# Reshaping a nanobody against a DUF1653 protein

The target is a DUF1653 domain-containing protein from Negativicutes.

Target sequence: MKPLLHFIESRGFFCIYLLCYNGKKEERAMERALPKAGETWLHFKNKRYEIIACPVIHSETREQYCVYKALYGDGGIYCRPLDMFMSEVDHVKYPDVRQKYRFEKIGK

Starting nanobody, numbered sequentially rather than by an antibody scheme: QVQLVESGGGLVQAGGSLRLSCTASGYTGIISRTAWYRQAPGKERELVAAIQLSGATTYADSVKGRFTISRDNTKNTVSLQMDSLKPEDTAVYYCNARIISDKKGRLRSFWGQGTQVTVSS

Here is the predicted structure of the unmutated complex.
């Protein structure tokens, strides 16, 4: 809260909430383990992929990628910028999708 | 502790300009993407502009040609130059950074506290 957010002034409730999410705590830190080779990950359209290599570093730009193989169809191999692979589902475009991230690790 | 500090917001007349800055500190690893988002009262937070480590940029259609995102790696600063401002650009602007750490194999995402931009007509 407050925190929020920035804080909301009609308070009451703000005193404790304001400081709890003065932006620095929860909103400032989200952490996910990177994909590792051999893991199986689920795309939000219910398609499964095996991680082939991650991170893969573009030798010129130094941008990091995830390389992954479809576990369906002809087994195509794809790459995507790592932060885009790890990004959240656009729930405005896909309001019925329950999965938070575009790709989520399955199993262990 | 990772901190993203925004600056440069304020009140400006329509047609005017502002330059927002976001400075990152207290992190280890590599910033893979820095972006500006904005949220107007009663609306959802929306992407305004982003810059990748590669230098590739992305802009919302509503700001193309008016806003320019840029990065100064020597100062760990990402700026948003906002020209030809309209009342519709009024919002709280937030800096967002995605940071990748090789040592732990983790992607972390951080937000600043936001800076108010108010464009009066």
């Amino acid at each position: 809260m407050k925190p929020l957010l920035h804080f909301i002034e009609s308070r009451g409730f703000f005193c404790i909430y304001l400081l709890c999410y003065n932006g620095k705590k929860e909103e400032r830190a989200m952490e996910r383990a990177l994909p590792k080779a051999g893991e199986t990950w689920l795309h939000f359209k219910n398609k499964r992929y095996e991680i082939i290599a991650c991170p893969v570093i573009h030798s010129e730009t130094r941008e990091q990628y995830c390389v992954y193989k479809a576990l369906y169809g002809d087994g195509g191999i794809y790459c995507r910028p790592l932060d885009m692979f790890m990004s959240e589902v656009d729930h405005v475009k896909y309001p019925d999708v329950r999965q938070k991230y575009r790709f989520e690790k399955i199993g262990k | 502790q990772v901190q993203l500090v925004e600056s440069g917001g304020g009140l400006v007349q329509a047609g005017g300009s502002l330059r927002l800055s976001c400075t990152a500190s207290g992190y280890t690893g590599i910033i893979s993407r820095t972006a500006w988002y904005r949220q107007a009262p009663g609306k959802e937070r929306e992407l305004v502009a982003a810059i990748q480590l590669s230098g590739a940029t992305t802009y919302a259609d509503s700001v193309k040609g008016r806003f320019t995102i840029s990065r100064d790696n020597t100062k760990n600063t990402v700026s948003l130059q906002m020209d030809s401002l309209k009342p519709e650009d009024t919002a709280v602007y937030y800096c967002n950074a995605r940071i990748i750490s090789d040592k732990k194999g983790r992607l972390r995402s951080f937000w600043g506290q936001g800076t108010q931009v108010t464009v009066s007509s």

Every structure and outcome here comes from computation, not measurement.

## Round 1: S32Y+R106Y

The nanobody's Ser32, in CDR1, rests against target Asp83, while Arg106, in CDR3, forms a salt bridge with target Glu31. Following S32Y+R106Y, the target is predicted to be bound less well than by the starting design, which remains the incumbent. No reliable pose emerges, so neither tyrosine can be singled out.

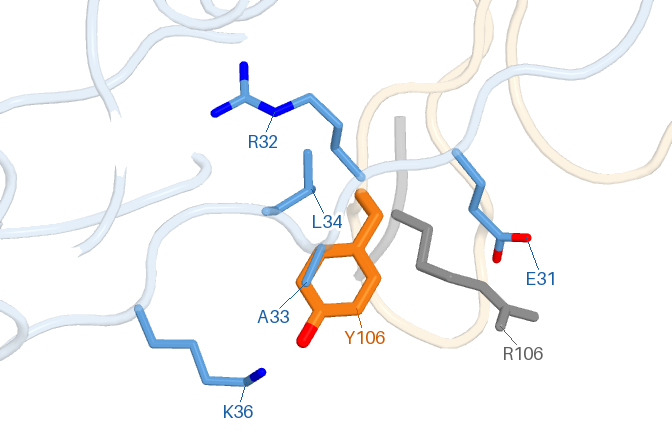
R106Y near target Glu31 to Leu34, overlaid on the earlier pose, with the old side chain gray, the new one orange and the target blue. In every panel, a dashed line is a polar contact in that particular model; only those that persist from model to model count as bonds in the text.

## Round 2: D102I

Asp102, in CDR3, has no lasting contact with the target. In the D102I variant, predicted recognition improves, making it the incumbent. Isoleucine meets target Pro55, Ile57 and Gln64, a partly nonpolar patch that probably suits a hydrocarbon side chain better than a carboxylate.

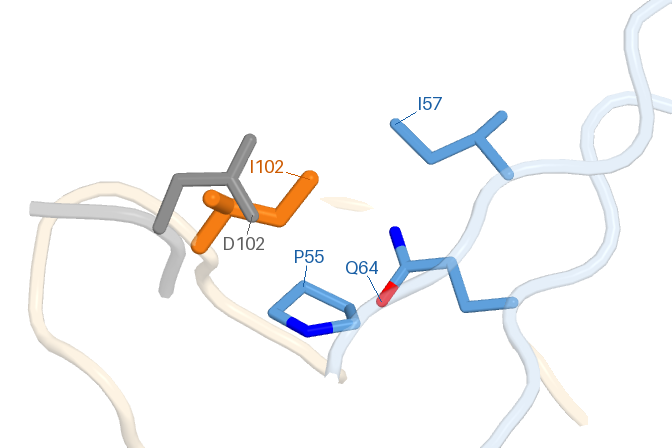
D102I beside target Pro55, Ile57 and Gln64.

## Round 3: F110S

Phe110, in CDR3, lies against target Glu27 and Arg28. The F110S variant's predicted engagement remains about steady, and the incumbent stays. Serine makes no stable contact, and the neighboring Ser109 and Trp111 lose target Ala29, suggesting that this edge contributes little.

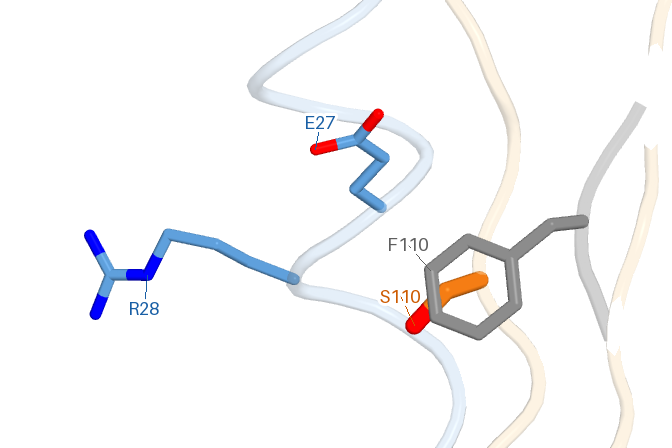
F110S beside target Glu27 and Arg28.

## Round 4: L53T

Leu53, in CDR2, leans on target Arg62. Versus the incumbent, L53T is predicted to bind better and takes its place. Threonine keeps that contact and hydrogen-bonds to target Gln64, while the backbones of nanobody residues 53 and 54 bond to target Glu63. A small polar residue seems to suit this polar stretch, despite contacts lost elsewhere.

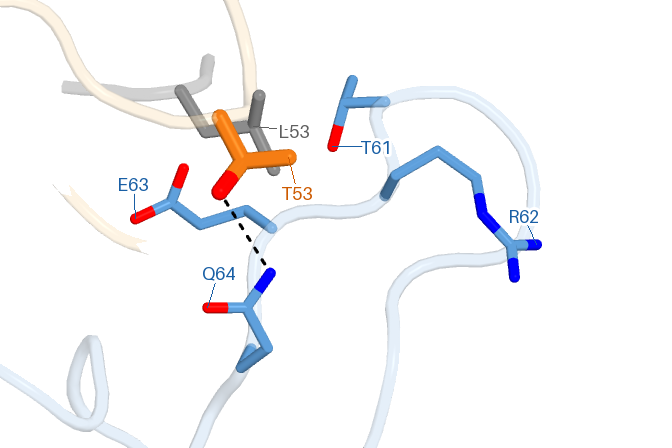
L53T beside target Thr61, Arg62, Glu63 and Gln64.

## Round 5: S32G

Ser32 now only grazes target Gln64 and Asp83. Following S32G, binding is expected to weaken, so serine stays. The pose shifts, Gln52 loses its hydrogen bond to target Glu63, and Leu107 leaves target Met86. The cost may be indirect, with glycine loosening CDR1 in this arrangement.

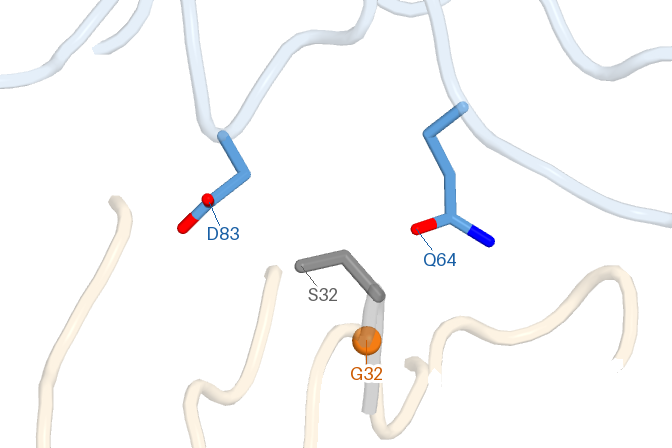
S32G near target Gln64 and Asp83.

## Round 6: I30T

The nanobody's Ile30, in CDR1, brushes target Ile57 and Gln64. In the I30T variant, predicted recognition is poorer, and the incumbent holds. Threonine only skims Gln64, and the hydrogen bonds gained in round 4 disappear, which may explain the decline.

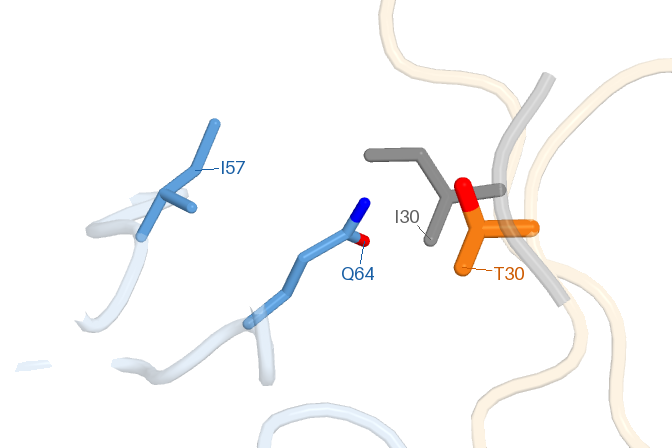
I30T near target Ile57 and Gln64.

## Round 7: S32G+Q52F+R106I

Ser32 lightly touches target Gln64 and Asp83, Gln52 in CDR2 hydrogen-bonds to target Glu63, and Arg106 pairs with target Glu31. The S32G+Q52F+R106I variant's predicted engagement intensifies greatly, and all three substitutions are carried forward.

The pose shifts. Phe52 lies across target Asp83, Met84 and Ser87, and Thr53 leaves target Arg62 and Glu63 to hydrogen-bond with Asp83, as does the backbone of nanobody Arg33. Gly32 grazes Asp83, and Ile106 touches target Glu31 without a salt bridge. Seating CDR2 on the target's helix is a plausible source of the gain, but no single substitution can take the credit.

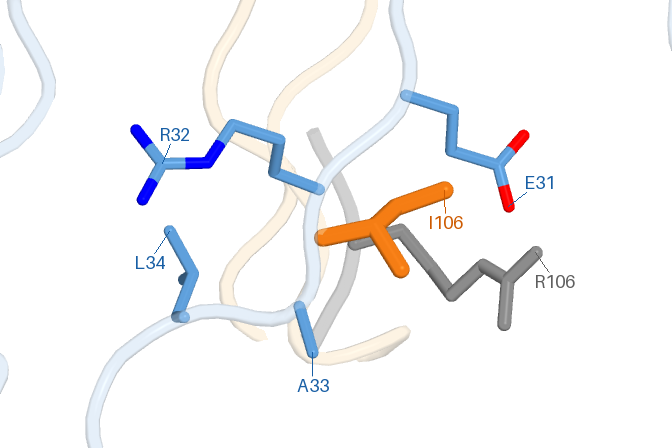
R106I beside target Glu31 to Leu34, with the old nanobody overlaid on the new pose.

## Round 8: F52L+T53E+I102Y

Phe52 covers target Asp83, Met84 and Ser87, Thr53 bonds to Asp83, and Ile102 touches target Pro55. Versus the incumbent, F52L+T53E+I102Y is predicted to bind far worse and is dropped. The variant has no dependable pose. Glutamate could be repelled by Asp83, though the lost ring or the bulky tyrosine may also matter.

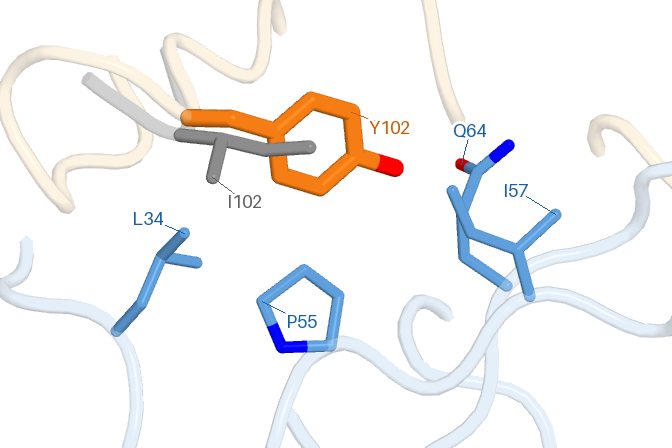
I102Y near target Leu34, Pro55, Ile57 and Gln64.

## Round 9: F52L+I100T

Phe52 sits on the target's helix, and Ile100, in CDR3, nestles against target Leu34 and Leu82. Following F52L+I100T, predicted binding falls sharply, and the incumbent stays. In a shifted pose, Leu52 reaches only target Asp83, while Thr100 trades target Leu82 for a hydrogen bond to target Gln64. That bond probably cannot repay the nonpolar contact lost at the two sites.

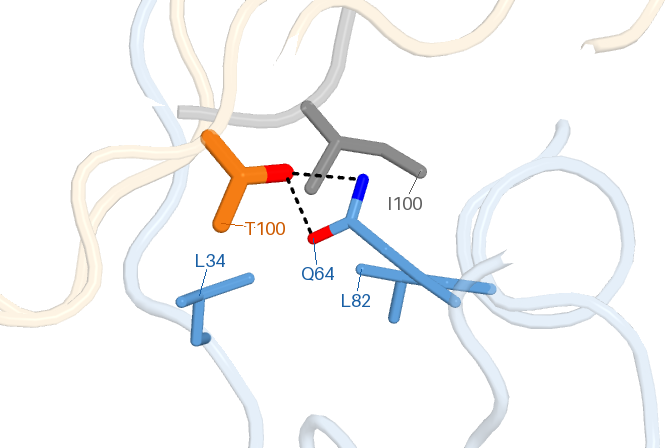
I100T beside target Leu34, Gln64 and Leu82.

## Round 10: I30T+R98Y

The nanobody's Ile30 now rests on target Gln64, while Arg98, in CDR3, touches target Met30 and forms a salt bridge with target Glu88. In the I30T+R98Y variant, predicted recognition improves, and it becomes the incumbent.

The pose adjusts, with Thr30 hydrogen-bonding to target Gln64 and Tyr98 spanning target Met30, Asp83 and Ser87. The ring's broad contact may outweigh the salt bridge, although neither substitution is tested alone here. I30T was unfavorable in round 6, so its effect either depends on context or is masked by its partner.

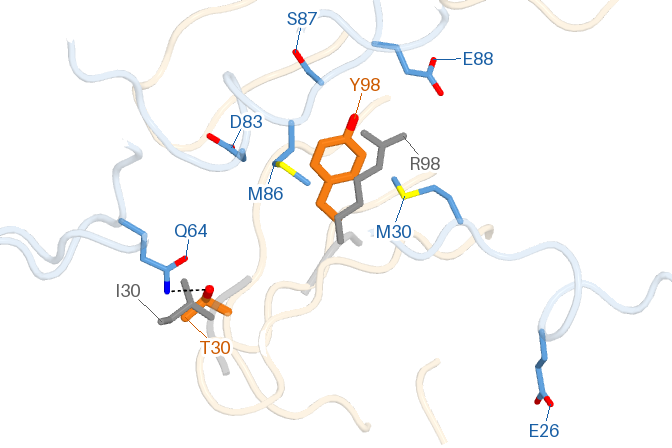
R98Y and I30T among target Met30, Gln64, Asp83, Ser87 and Glu88.

## Round 11: R33T+F52V

The nanobody's Arg33, in CDR1, lies on target Asp83 and bonds to it through the backbone, while Phe52 covers the same helix. The R33T+F52V variant's predicted engagement fades steeply, and it is discarded. Thr33 keeps the backbone bond and adds a side-chain one, but Val52 has no stable contact and Thr53 loses Asp83. CDR2 coming away from the helix is the likely cost.

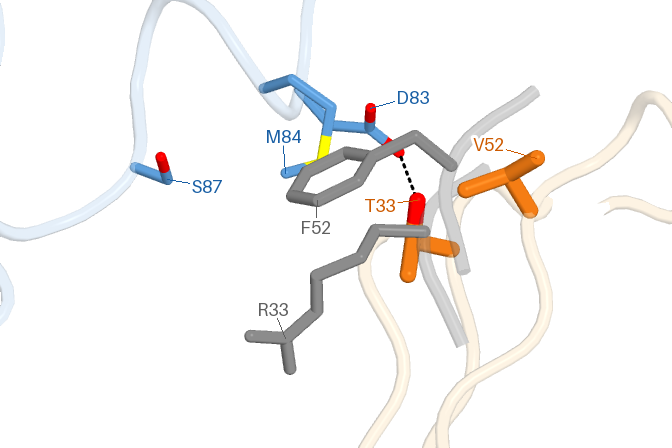
R33T and F52V near target Asp83, Met84 and Ser87.

## Round 12: G105S+L107I+S109T

In CDR3, Gly105, Leu107 and Ser109 pair backbone to backbone with target Leu34, Arg32 and Met30, respectively. Leu107 also touches target Met30 and Met86. Versus the incumbent, G105S+L107I+S109T is predicted to bind about equally well and is not adopted. The backbone bonds all survive, and Ile107 still reaches Met86. Main-chain pairing depends little on side-chain identity, which probably explains the tolerance.

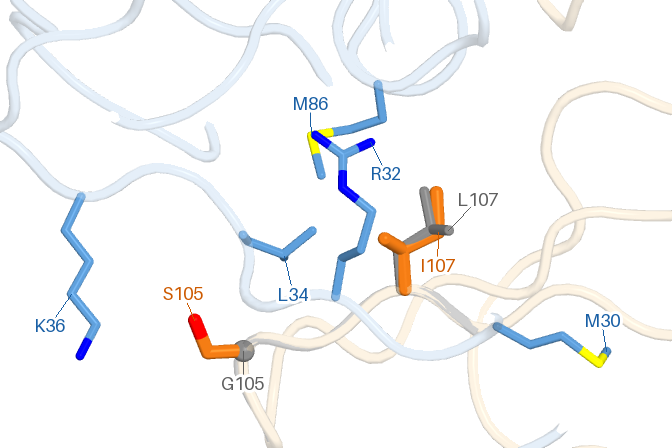
L107I and G105S along target Met30, Arg32, Leu34 and Met86.

## Round 13: I100Y

Ile100 fits among target Leu34, Leu82 and Asp83. Following I100Y, the target is predicted to be held less well, so isoleucine stays. Tyrosine retains only Leu82, suggesting that a flat ring fits this spot less well than a branched aliphatic chain.

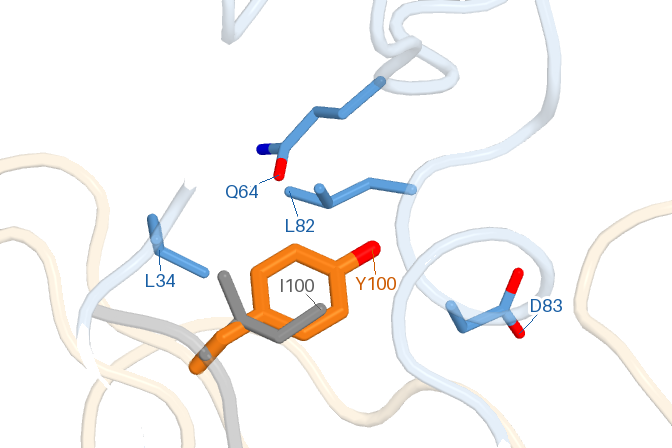
I100Y beside target Leu34, Gln64, Leu82 and Asp83.

## Round 14: I102V

Ile102 contacts target Pro55 and Gln64. In the I102V variant, predicted recognition is about equal, leaving the incumbent in place. Valine loses Gln64 but keeps Pro55, so a modest nonpolar contact with the proline appears sufficient.

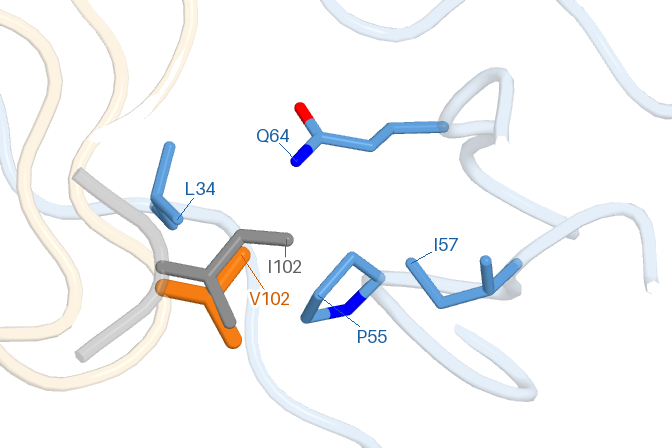
I102V near target Leu34, Pro55, Ile57 and Gln64.

## Round 15: Y98V+I100V+L107F

Tyr98 spans target Met30, Asp83 and Ser87, Ile100 meets target Leu34, Leu82 and Asp83, and Leu107 touches target Met30 and Met86. The Y98V+I100V+L107F variant's predicted engagement fades, and the incumbent remains. The pose shifts, Val98 has no lasting contact, and Val100 keeps only Leu34. Phe107 reaches Leu34, Asp83 and Met86, but apparently cannot offset its shortened neighbors.

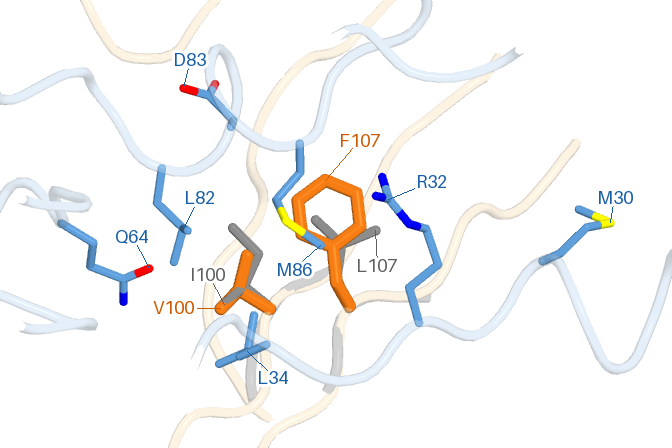
L107F and I100V among target Met30, Leu34, Leu82, Asp83 and Met86.

## Round 16: F52G

Phe52 lies over target Asp83, Met84 and Ser87. Versus the incumbent, F52G is predicted to bind worse and is set aside. Glycine scarcely reaches the helix, and Tyr98 and Leu107 lose target Met30. This lone substitution supports the inference that the ring itself matters.

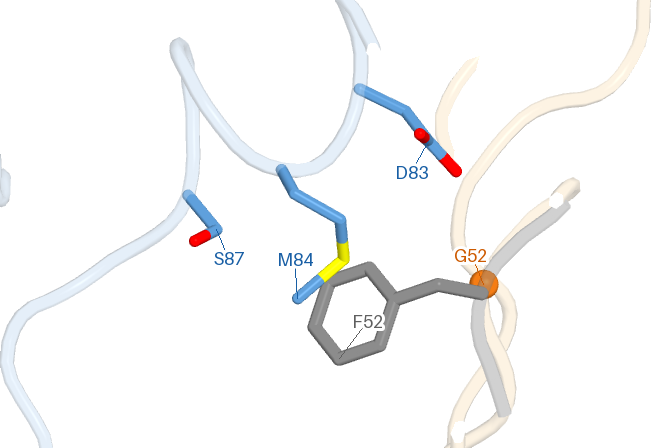
F52G near target Asp83, Met84 and Ser87.

## Round 17: T53L+I102V+S109G

Thr53 bonds to target Asp83 through both side chain and backbone, Ile102 meets target Pro55 and Gln64, and Ser109 lies against target Met30. Following T53L+I102V+S109G, binding is expected to weaken, and the incumbent stays. Leu53 and Gly109 keep only their backbone bonds, while Val102 preserves its contacts. Since I102V alone was neutral, the loss probably arises at position 53, 109 or both.

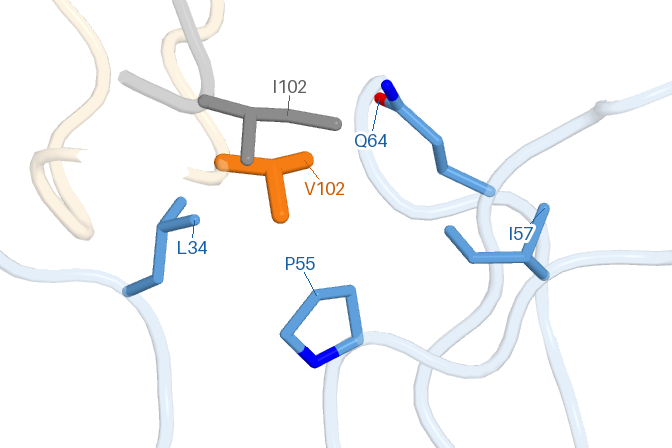
I102V beside target Leu34, Pro55, Ile57 and Gln64.

## Round 18: I106W

Ile106 rests on target Glu31. In the I106W variant, predicted recognition is essentially unchanged, so isoleucine is kept. Tryptophan merely skims target Glu31 through Leu34, suggesting that there is no pocket here to reward extra bulk.

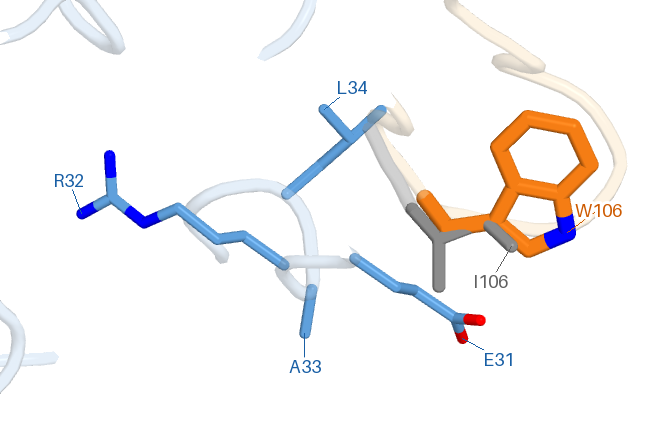
I106W along target Glu31 to Leu34, with the old nanobody overlaid on the new pose.

## Round 19: F52W

Phe52 still covers target Asp83, Met84 and Ser87. The F52W variant's predicted engagement holds about steady, and the incumbent stands. Tryptophan covers the same residues and hydrogen-bonds to Ser87, without evident benefit. Aromatic coverage seems to be what counts.

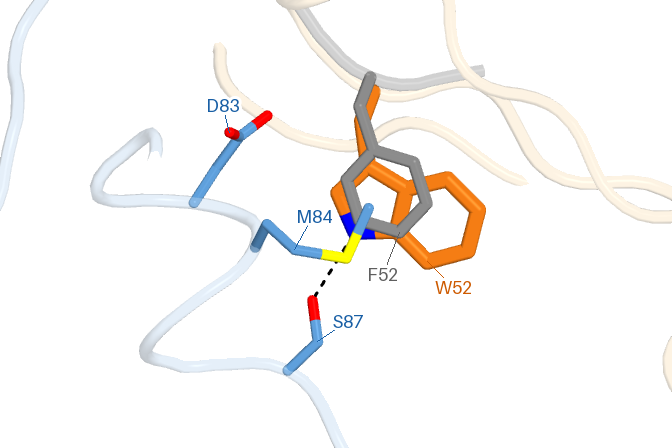
F52W against target Asp83, Met84 and Ser87.

## The final design

The best design comes from round 10 and carries I30T+S32G+Q52F+L53T+R98Y+I102I's parent change aside, but stated in full from the start it is I30T+S32G+Q52F+L53T+R98Y+D102I+R106I. It is predicted to bind far better than the starting nanobody, with a confidently modelled interface.

Final sequence: QVQLVESGGGLVQAGGSLRLSCTASGYTGTIGRTAWYRQAPGKERELVAAIFTSGATTYADSVKGRFTISRDNTKNTVSLQMDSLKPEDTAVYYCNAYIISIKKGILRSFWGQGTQVTVSS

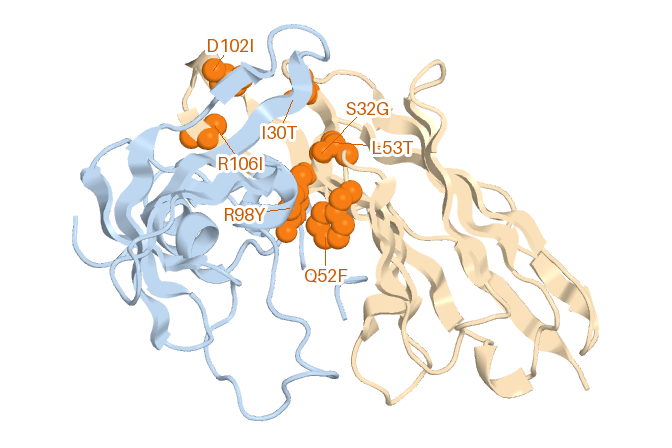
The final complex, with the target pale blue, the nanobody pale orange and the substituted side chains as orange spheres.

## What this target wants

The predictions favor a nanobody that surrounds target Asp83 and the neighboring Leu82, Met84, Met86 and Ser87. They prefer phenylalanine or tryptophan at nanobody position 52 and isoleucine at 100. Less directly, they support threonine at 53 to hydrogen-bond with Asp83 and tyrosine at 98 to reach from target Met30 to Ser87.

They also favor preserving the CDR3 backbone pairing with target Met30, Arg32 and Leu34, where conservative side-chain changes are tolerated, and placing isoleucine or valine at nanobody position 102 against target Pro55. Nanobody Thr30 can bond to target Gln64, though both it and Gly32 were unfavorable when tried alone in the earlier pose.

The predictions argue against small or aliphatic residues at position 52, tyrosine at 100 and aspartate at 102. Glutamate at 53 and shortened side chains at 98 or 100 are also suspect, though tested only in combinations. Salt bridges to target Glu31 and Glu88 appear dispensable, with close packing around Asp83 counting for more.